# Nanobody variants against VP5

The target was VP5: MNVFVYSMRDIKSDFMAPTYSSNDAVAMRNFESAIEQSHDVLFTHRSDFQLFRIGSFDTDTGVLTPEKLPVLIKDGKDVVG

The starting nanobody, numbered sequentially rather than by an antibody scheme, was: EVQLVESGGGLVQAGGSLRLSCAASGFTVSNYPMGWYRQAPGKQRVVVASILSEDLIVYANSVKGRFTISRDNAKNTVYLQMNSLKPEDTAVYYCARLGVSAGVIGISWGQGTQVTVSS

Predicted complex (target, then binder):
């Protein structure tokens, strides 16, 4: 089974610790919820944060497969709420 | 610096149990996907258990029902409880942090601990 690997990028610093989700829609919802519930810069400076899909993980073998280039899934500037 | 130190391996008879520990430093285990891999002689290193999130724990089919991955966040340690061990479980077991650096996905490895299951 493959799951996808995501990372939030702070355009003022770097990519953050990865997360795993079954698909882009779940990852996007989690990113939006994290922004909406944040009490710090993730809420107030959301336009500095972007969600990327960076690869996949095969849960049967443990093989990580990178995307050739990170795929932008959601820009924090587009998160209402 | 990221460090992973495995312990708890050894020789055990078939049907027995072992608990492996992975002491982590340089990062917080609860913030990263963590896993246990194993490598038998002449074979590729493969995952046996992974904690991908609080709600997503995955096991290889060959160990389901026998192995349990867990973590103790206060000790910054990941465990692998191995029950009903079989000779085919004989391998070097590696703790792994599944991560990313500068947009590149990768795995940080421990040194490994040998598990030998005699028939």
């Amino acid at each position: 089974m493959n799951v996808f690997v995501y990372s939030m990028r702070d355009i003022k610093s770097d990519f953050m610790a990865p997360t795993y989700s079954s698909n882009d829609a779940v990852a996007m919802r989690n990113f939006e919820s994290a922004i909406e519930q944040s009490h710090d810069v993730l809420f107030t400076h959301r336009s500095d944060f972007q969600l990327f899909r960076i690869g996949s993980f095969d849960t049967d073998t443990g093989v990580l497969t990178p995307e050739k280039l990170p795929v932008l899934i959601k820009d924090g500037k587009d998160v209402v709420g | 610096e990221v460090q992973l130190v495995e312990s708890g391996g050894g020789l055990v008879q078939a049907g027995g149990s072992l608990r492996l520990s992975c002491a982590a430093s340089g990062f917080t285990v609860s913030n990263y996907p963590m896993g246990w891999y194993r490598q038998a002689p002449g074979k590729q290193r493969v995952v046996v258990a992974s904690i991908l999130s609080e709600d997503l724990i995955v096991y290889a089919n060959s160990v389901k029902g026998r192995f349990t991955i867990s973590r103790d966040n206060a000790k910054n340690t990941v465990y692998l409880q191995m029950n009903s061990l079989k000779p085919e479980d004989t391998a070097v077991y590696y703790c792994a942090r599944l991560g990313v650096s500068a947009g590149v996905i990768g795995i940080s490895w421990g040194q490994g601990t040998q598990v030998t299951v005699s028939s």

Every structure and binding outcome described here came from computation, not from experiment.

## CDR3 and the edge of CDR1

The first variant carried I105→P in the nanobody's CDR3, and predicted binding was reduced relative to the starting design. I105 had rested against I54, L64 and P66, a hydrophobic patch on the target's strands, whereas the proline variant could not be placed with confidence. Proline has less reach than isoleucine and also constrains the backbone, so either lost packing or a reshaped loop could have been responsible.

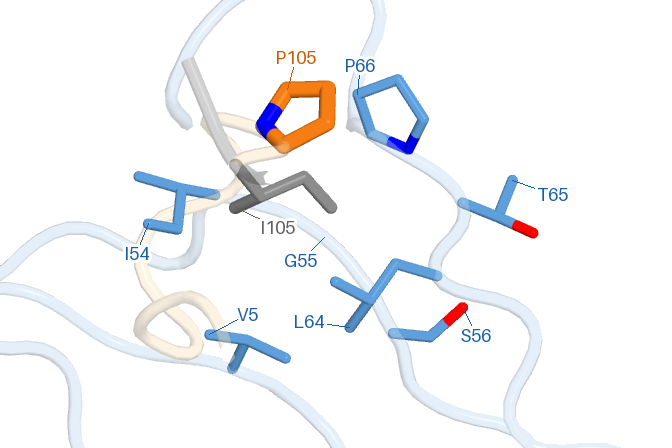
I105→P laid onto the earlier pose near target I54, L64 and P66, with the old side chain gray, the new one orange and target residues blue. Dashes in these pictures mark polar contacts in a single prediction; the text follows the consensus of the predictions, so the two can differ.

With L98→E, also in CDR3, the design ranked lower than the start, which remained the current lead. The leucine had lain against the rings of target Y20 and F57. No reliable pose emerged for the glutamate, but a carboxylate there would probably have had to shed water with little compensation from those aromatic neighbours.

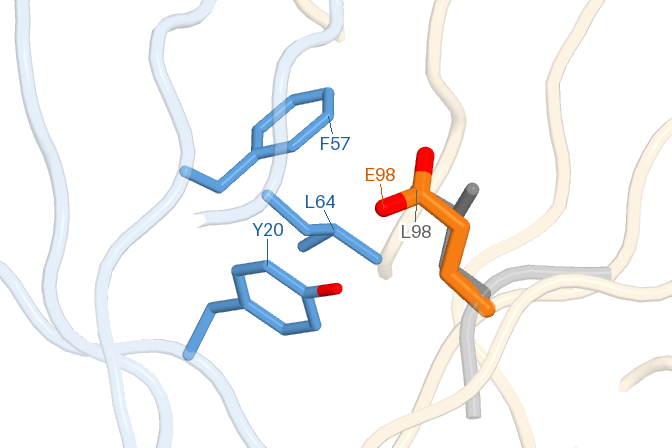
L98→E superimposed on the earlier pose, beside target Y20, F57 and L64.

In CDR1, N31→I made computed binding go down. The asparagine had only grazed target A17, and the variant's position on the target was uncertain. So marginal a contact did not explain the loss.

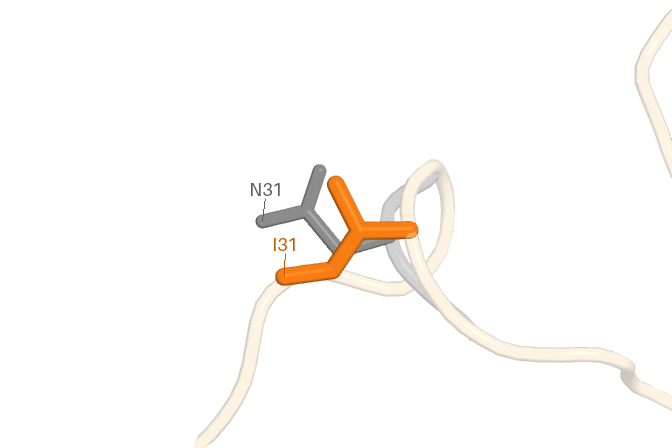
N31→I laid onto the earlier pose, with no target residue near enough to draw.

Predicted affinity fell with G103→D in CDR3. The glycine had sat just within reach of target F15 and I54, and the aspartate variant gave no trustworthy complex. A charge beside those nonpolar side chains may have been unwelcome, or the loop may have needed a backbone conformation that glycine adopts more easily than other residues.

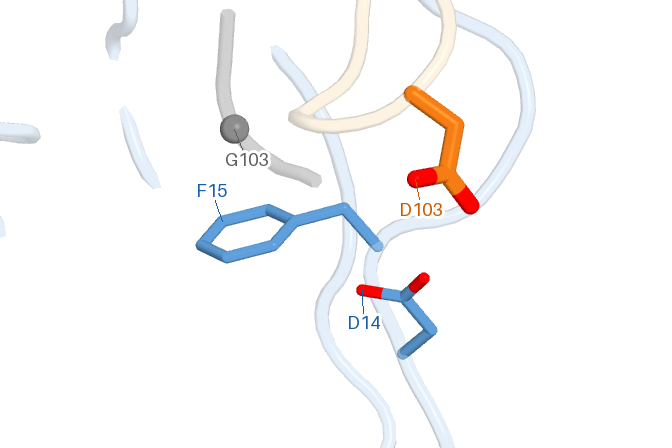
G103→D overlaid on the earlier pose, next to target D14 and F15.

The mutation I105→Y put an aromatic ring into CDR3 and ranked lower than the current lead. Isoleucine's packing against target I54, L64 and P66 gave way to an uncertain arrangement. Taken with the proline result, this suggested that the patch suited the shape of a branched aliphatic side chain, which a larger, flat, hydroxyl-tipped ring could not reproduce.

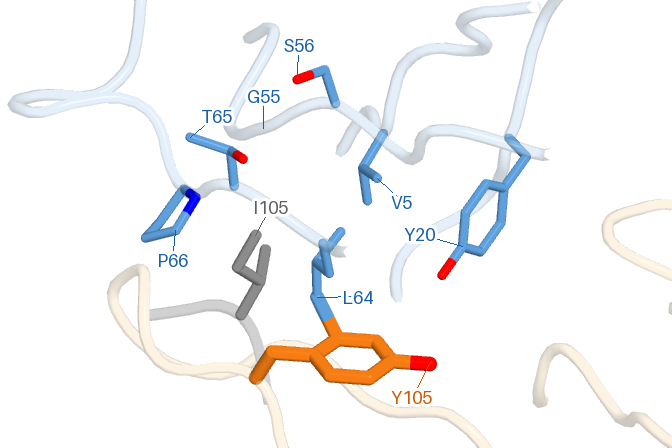
I105→Y among target residues including V5, G55, L64 and P66.

## The loops around target F15, P18 and Y20

In CDR2, L52→F reduced predicted binding. L52 had leaned on target Y20 and F57, the same pair contacted by the nanobody's L98. Phenylalanine can pair well with other rings, but only with enough room and at a suitable angle. The variant had no dependable pose, so poor fit was a plausible cause that the model could not confirm.

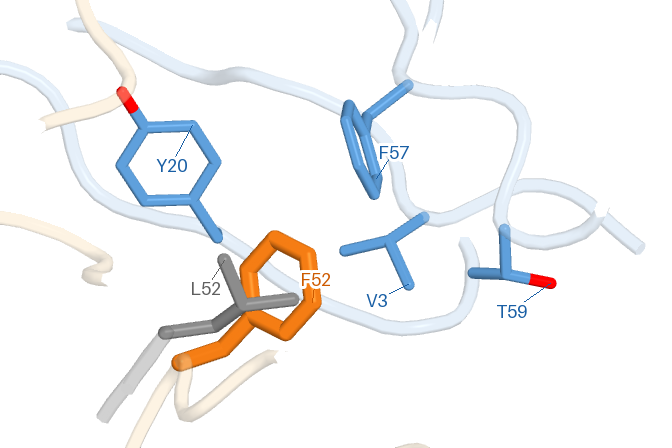
L52→F with target V3, Y20, F57 and T59.

Computed binding went down when G103→Y was introduced in CDR3. Glycine had made only glancing contact with target F15 and I54, and although a ring might in principle have added packing there, no convincing complex was obtained. Since a neutral residue had now lost ground as well, aspartate's charge looked insufficient to explain this position.

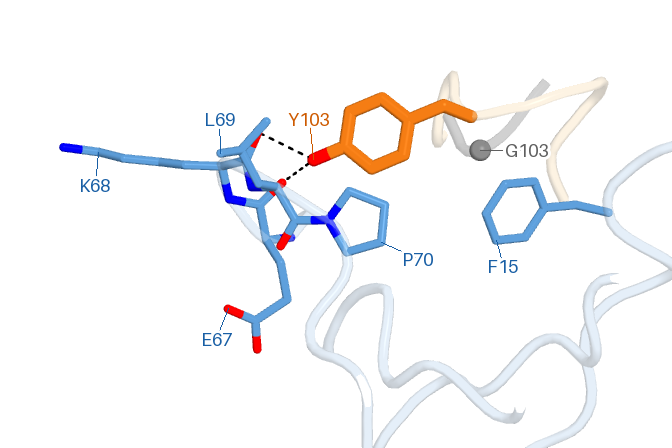
G103→Y near target F15 and the stretch from E67 to P70.

A lysine at the same site, G103→K, also ranked lower. Target D14 lay nearby as a possible partner for the positive charge, but the placement was too uncertain to support a salt bridge. With acidic, aromatic and basic replacements all behind glycine, its small size or backbone freedom seemed to matter more than its faint contacts with target F15 and I54.

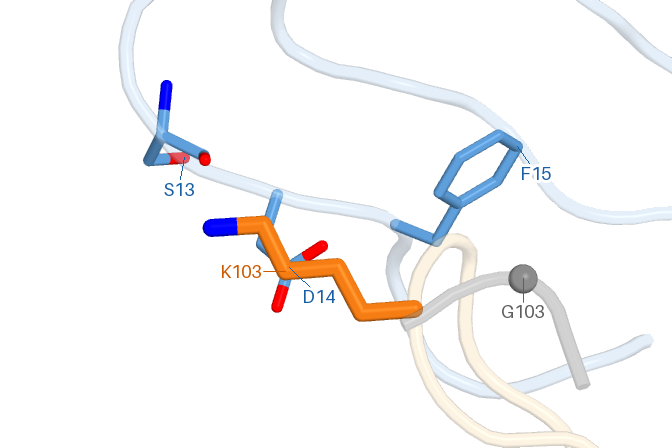
G103→K set onto the earlier pose, alongside target S13, D14 and F15.

The CDR1 mutation P33→M caused predicted affinity to fall. Proline had fitted compactly against target P18 and Y20, while the methionine variant had no well-defined binding mode. Both residues are nonpolar, so the longer side chain may simply have been hard to accommodate.

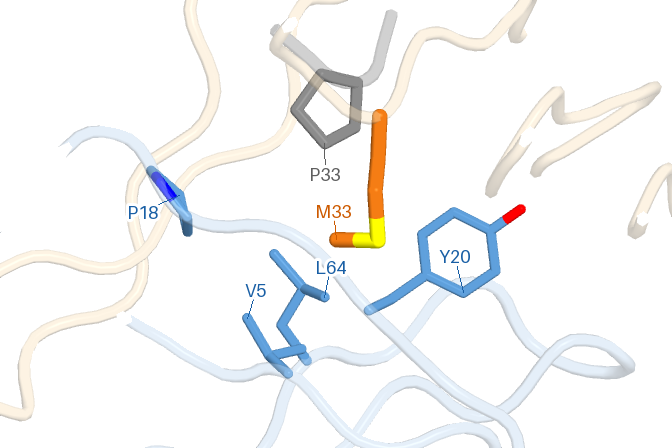
P33→M with target V5, P18, Y20 and L64.

For V100→W in CDR3, predicted binding was reduced. Valine had nestled against target P18 and I54, and the tryptophan variant could not be positioned reliably. The indole is far bulkier than valine's branched side chain and probably exceeded the available space, however well its hydrophobicity matched the surroundings.

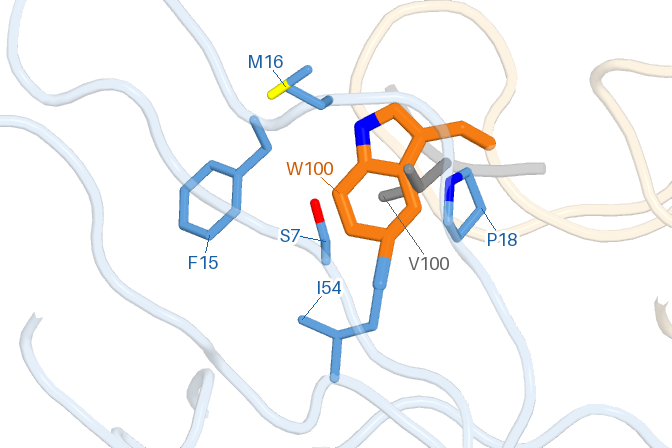
V100→W surrounded by target S7, F15, M16, P18 and I54.

Back in CDR1, N31→S left predicted binding essentially unchanged, and the mutation was not carried forward. Serine brushed target A17 just as asparagine had. Set beside the isoleucine result, this suggested a peripheral position that tolerated small polar residues while contributing little direct packing.

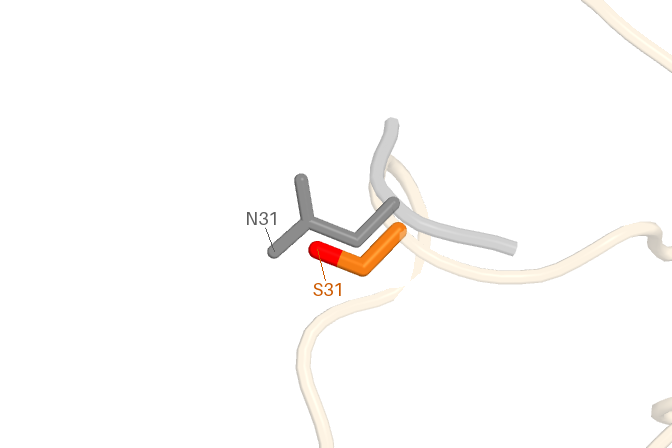
N31→S, with no target residue close enough to be shown.

The CDR2 variant L52→V ranked lower than the current lead, still the starting design. Its pose was unresolved, but valine is a carbon shorter and branches nearer the backbone, so it may have fallen short of target Y20 and F57, which leucine had reached. With both a larger and a smaller hydrophobic residue disfavored, this position appeared to select for shape.

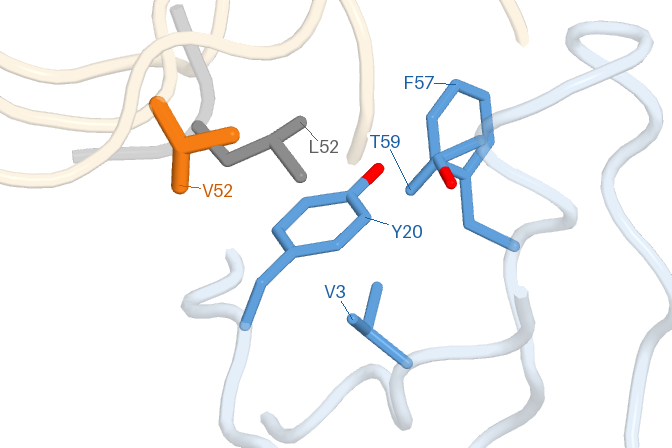
L52→V placed on the earlier pose, with target V3, Y20, F57 and T59.

Predicted affinity fell with L98→D in CDR3. As with glutamate, no credible pose replaced the one in which leucine met target Y20 and F57. Two acids of different length had fared alike, which pointed to the cost of exchanging a nonpolar contact for a partly buried negative charge.

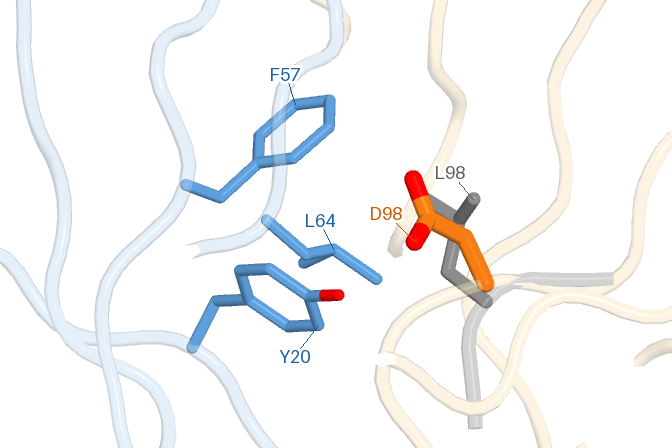
L98→D superimposed on the earlier pose, near target Y20, F57 and L64.

One residue along, G99→M sent computed binding down. Glycine had scarcely reached target P18, and the methionine variant's contacts could not be assigned with confidence. That faint original contact did not account for the result, although a new side chain between the nanobody's L98 and V100 might have disturbed how those two were presented.

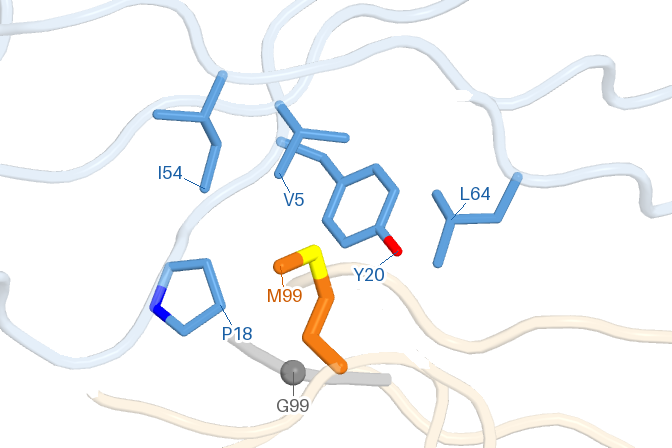
G99→M amid target V5, P18, Y20, I54 and L64.

## The CDR3 tip and the CDR1 flank

With A102→R at the tip of CDR3, predicted binding improved, and this variant became the current lead. Arginine, like alanine, only skimmed target D14 and F15, while elsewhere the nanobody's L98 gained packing against target P18. A loose attraction to the acidic D14 was plausible, but no salt bridge was modelled, and the local contacts did not settle why the design gained.

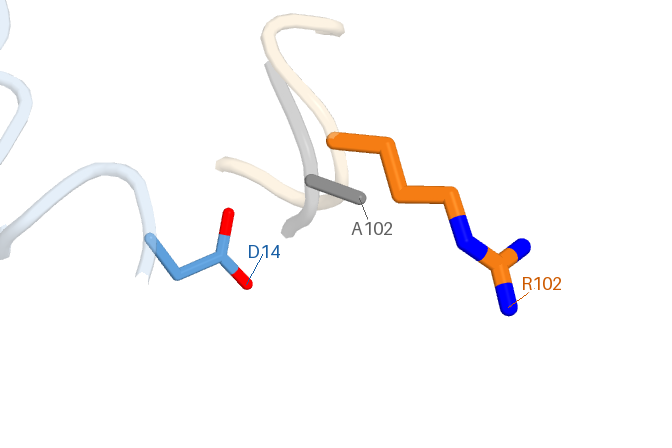
A102→R beside target D14.

Adding P33→G in CDR1 gave a design that ranked higher, so the current lead now carried both R102 and G33. In the preceding lead's model, P33 had retained only a light touch on target P18; glycine instead lightly touched target Y20. The larger changes were in CDR3, where L98 traded packing on target P18 for target F57, and V100 picked up target P18. Removing the proline ring may have let the neighbouring loop settle better, a reading consistent with the loss seen for the bulkier methionine.

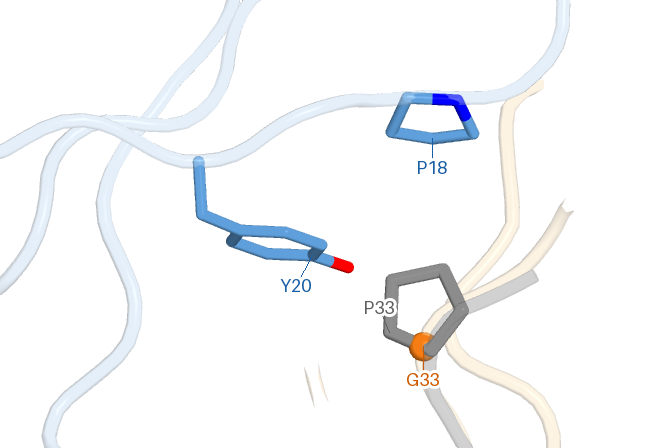
P33→G next to target P18 and Y20.

On this background, G103→F in CDR3 made predicted affinity fall steeply, and the current lead stayed as it was. Glycine had been at the fringe of target F15, I54 and P70, whereas the phenylalanine variant found no secure placement. Even a purely hydrophobic ring among nonpolar neighbours was disfavored, strengthening the inference that the loop needed glycine's compactness or flexibility.

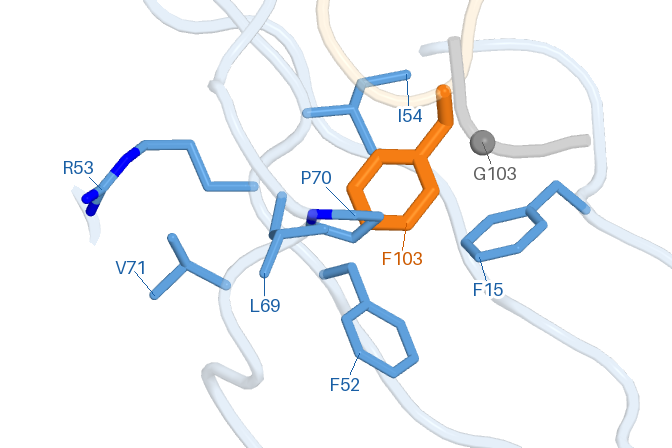
G103→F laid onto the earlier pose, among target residues including F15, I54 and P70.

## Hydrophobic contacts in CDR3 and CDR2

Computed binding went up with V100→I in CDR3, which joined R102 and G33 in the current lead. Isoleucine packed against target F15, P18 and I54, the same partners that valine had in the preceding lead. Its one extra carbon probably filled the existing hollow more completely. Together with the tryptophan result, this suggested room for a small increase in volume but not a large one.

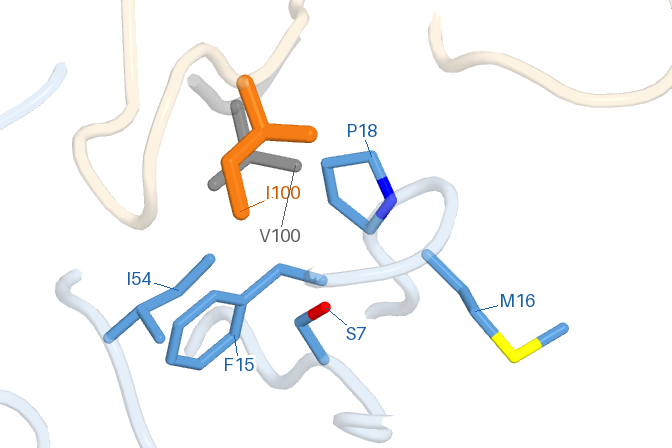
V100→I with target S7, F15, M16, P18 and I54.

The CDR2 mutation V58→Q ranked far lower and was not kept. Valine had rested on target T59; glutamine preserved that contact and also reached target M1, but the nanobody's I100 lost its packing against target P18. The longer, polar side chain may have shifted the binder enough to loosen a more valuable hydrophobic contact, although these changes only partly explained so large a drop.

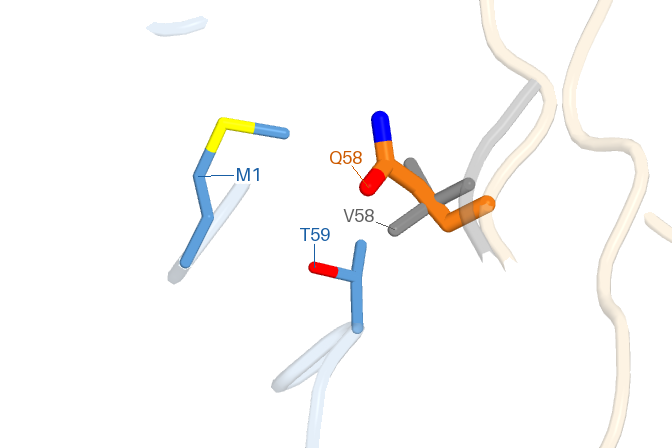
V58→Q alongside target M1 and T59.

## The interface as a whole

The best design combined P33→G, V100→I and A102→R. It ranked far higher than the start, and its interface was predicted with confidence.

Its sequence was: EVQLVESGGGLVQAGGSLRLSCAASGFTVSNYGMGWYRQAPGKQRVVVASILSEDLIVYANSVKGRFTISRDNAKNTVYLQMNSLKPEDTAVYYCARLGISRGVIGISWGQGTQVTVSS

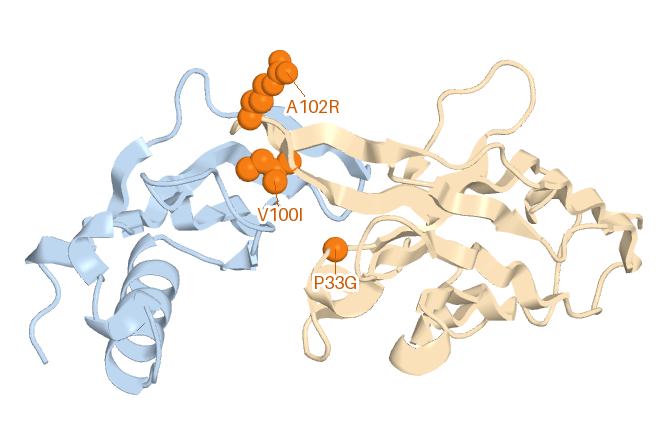
The whole final complex, with the target pale blue, the binder pale orange and the side chains that differ from the start as orange spheres.

The predictions favored a binder that covered VP5's nonpolar surface with medium-sized aliphatic side chains, mostly from CDR3. In the final model, I105 lay across target V5, I54, G55, L64, T65 and P66, flanked by V104 on target P66 and I107 on target L64. I100 occupied the site formed by target F15, P18 and I54, and L98 met target F57 and L64. From CDR2, L52 covered target Y20 and F57, while V58 rested on target T59.

Other nanobody contacts were never varied, so their preferences remained untested, as did those of V104 and I107. Y32 packed against target A17 and P18, and S50 against target F57. In the framework, Y37 hydrogen-bonded to the backbone of target G62, and V47 made a backbone-to-backbone hydrogen bond with target T61.

Among the residues compared, predicted binding was best with leucine at binder positions 52 and 98, isoleucine at 100 and 105, and valine at 58. Around those contacts, the models favored glycine at 33, 99 and 103, arginine at 102 near target D14, and a small polar residue at 31. They argued against acids at 98, aromatic rings at 52, 100 or 105, proline at 105, valine at 52, glutamine at 58, and added bulk at the glycine positions. Overall, the predictions rewarded a close hydrophobic fit, with small residues beside the main contacts, more than they rewarded larger side chains.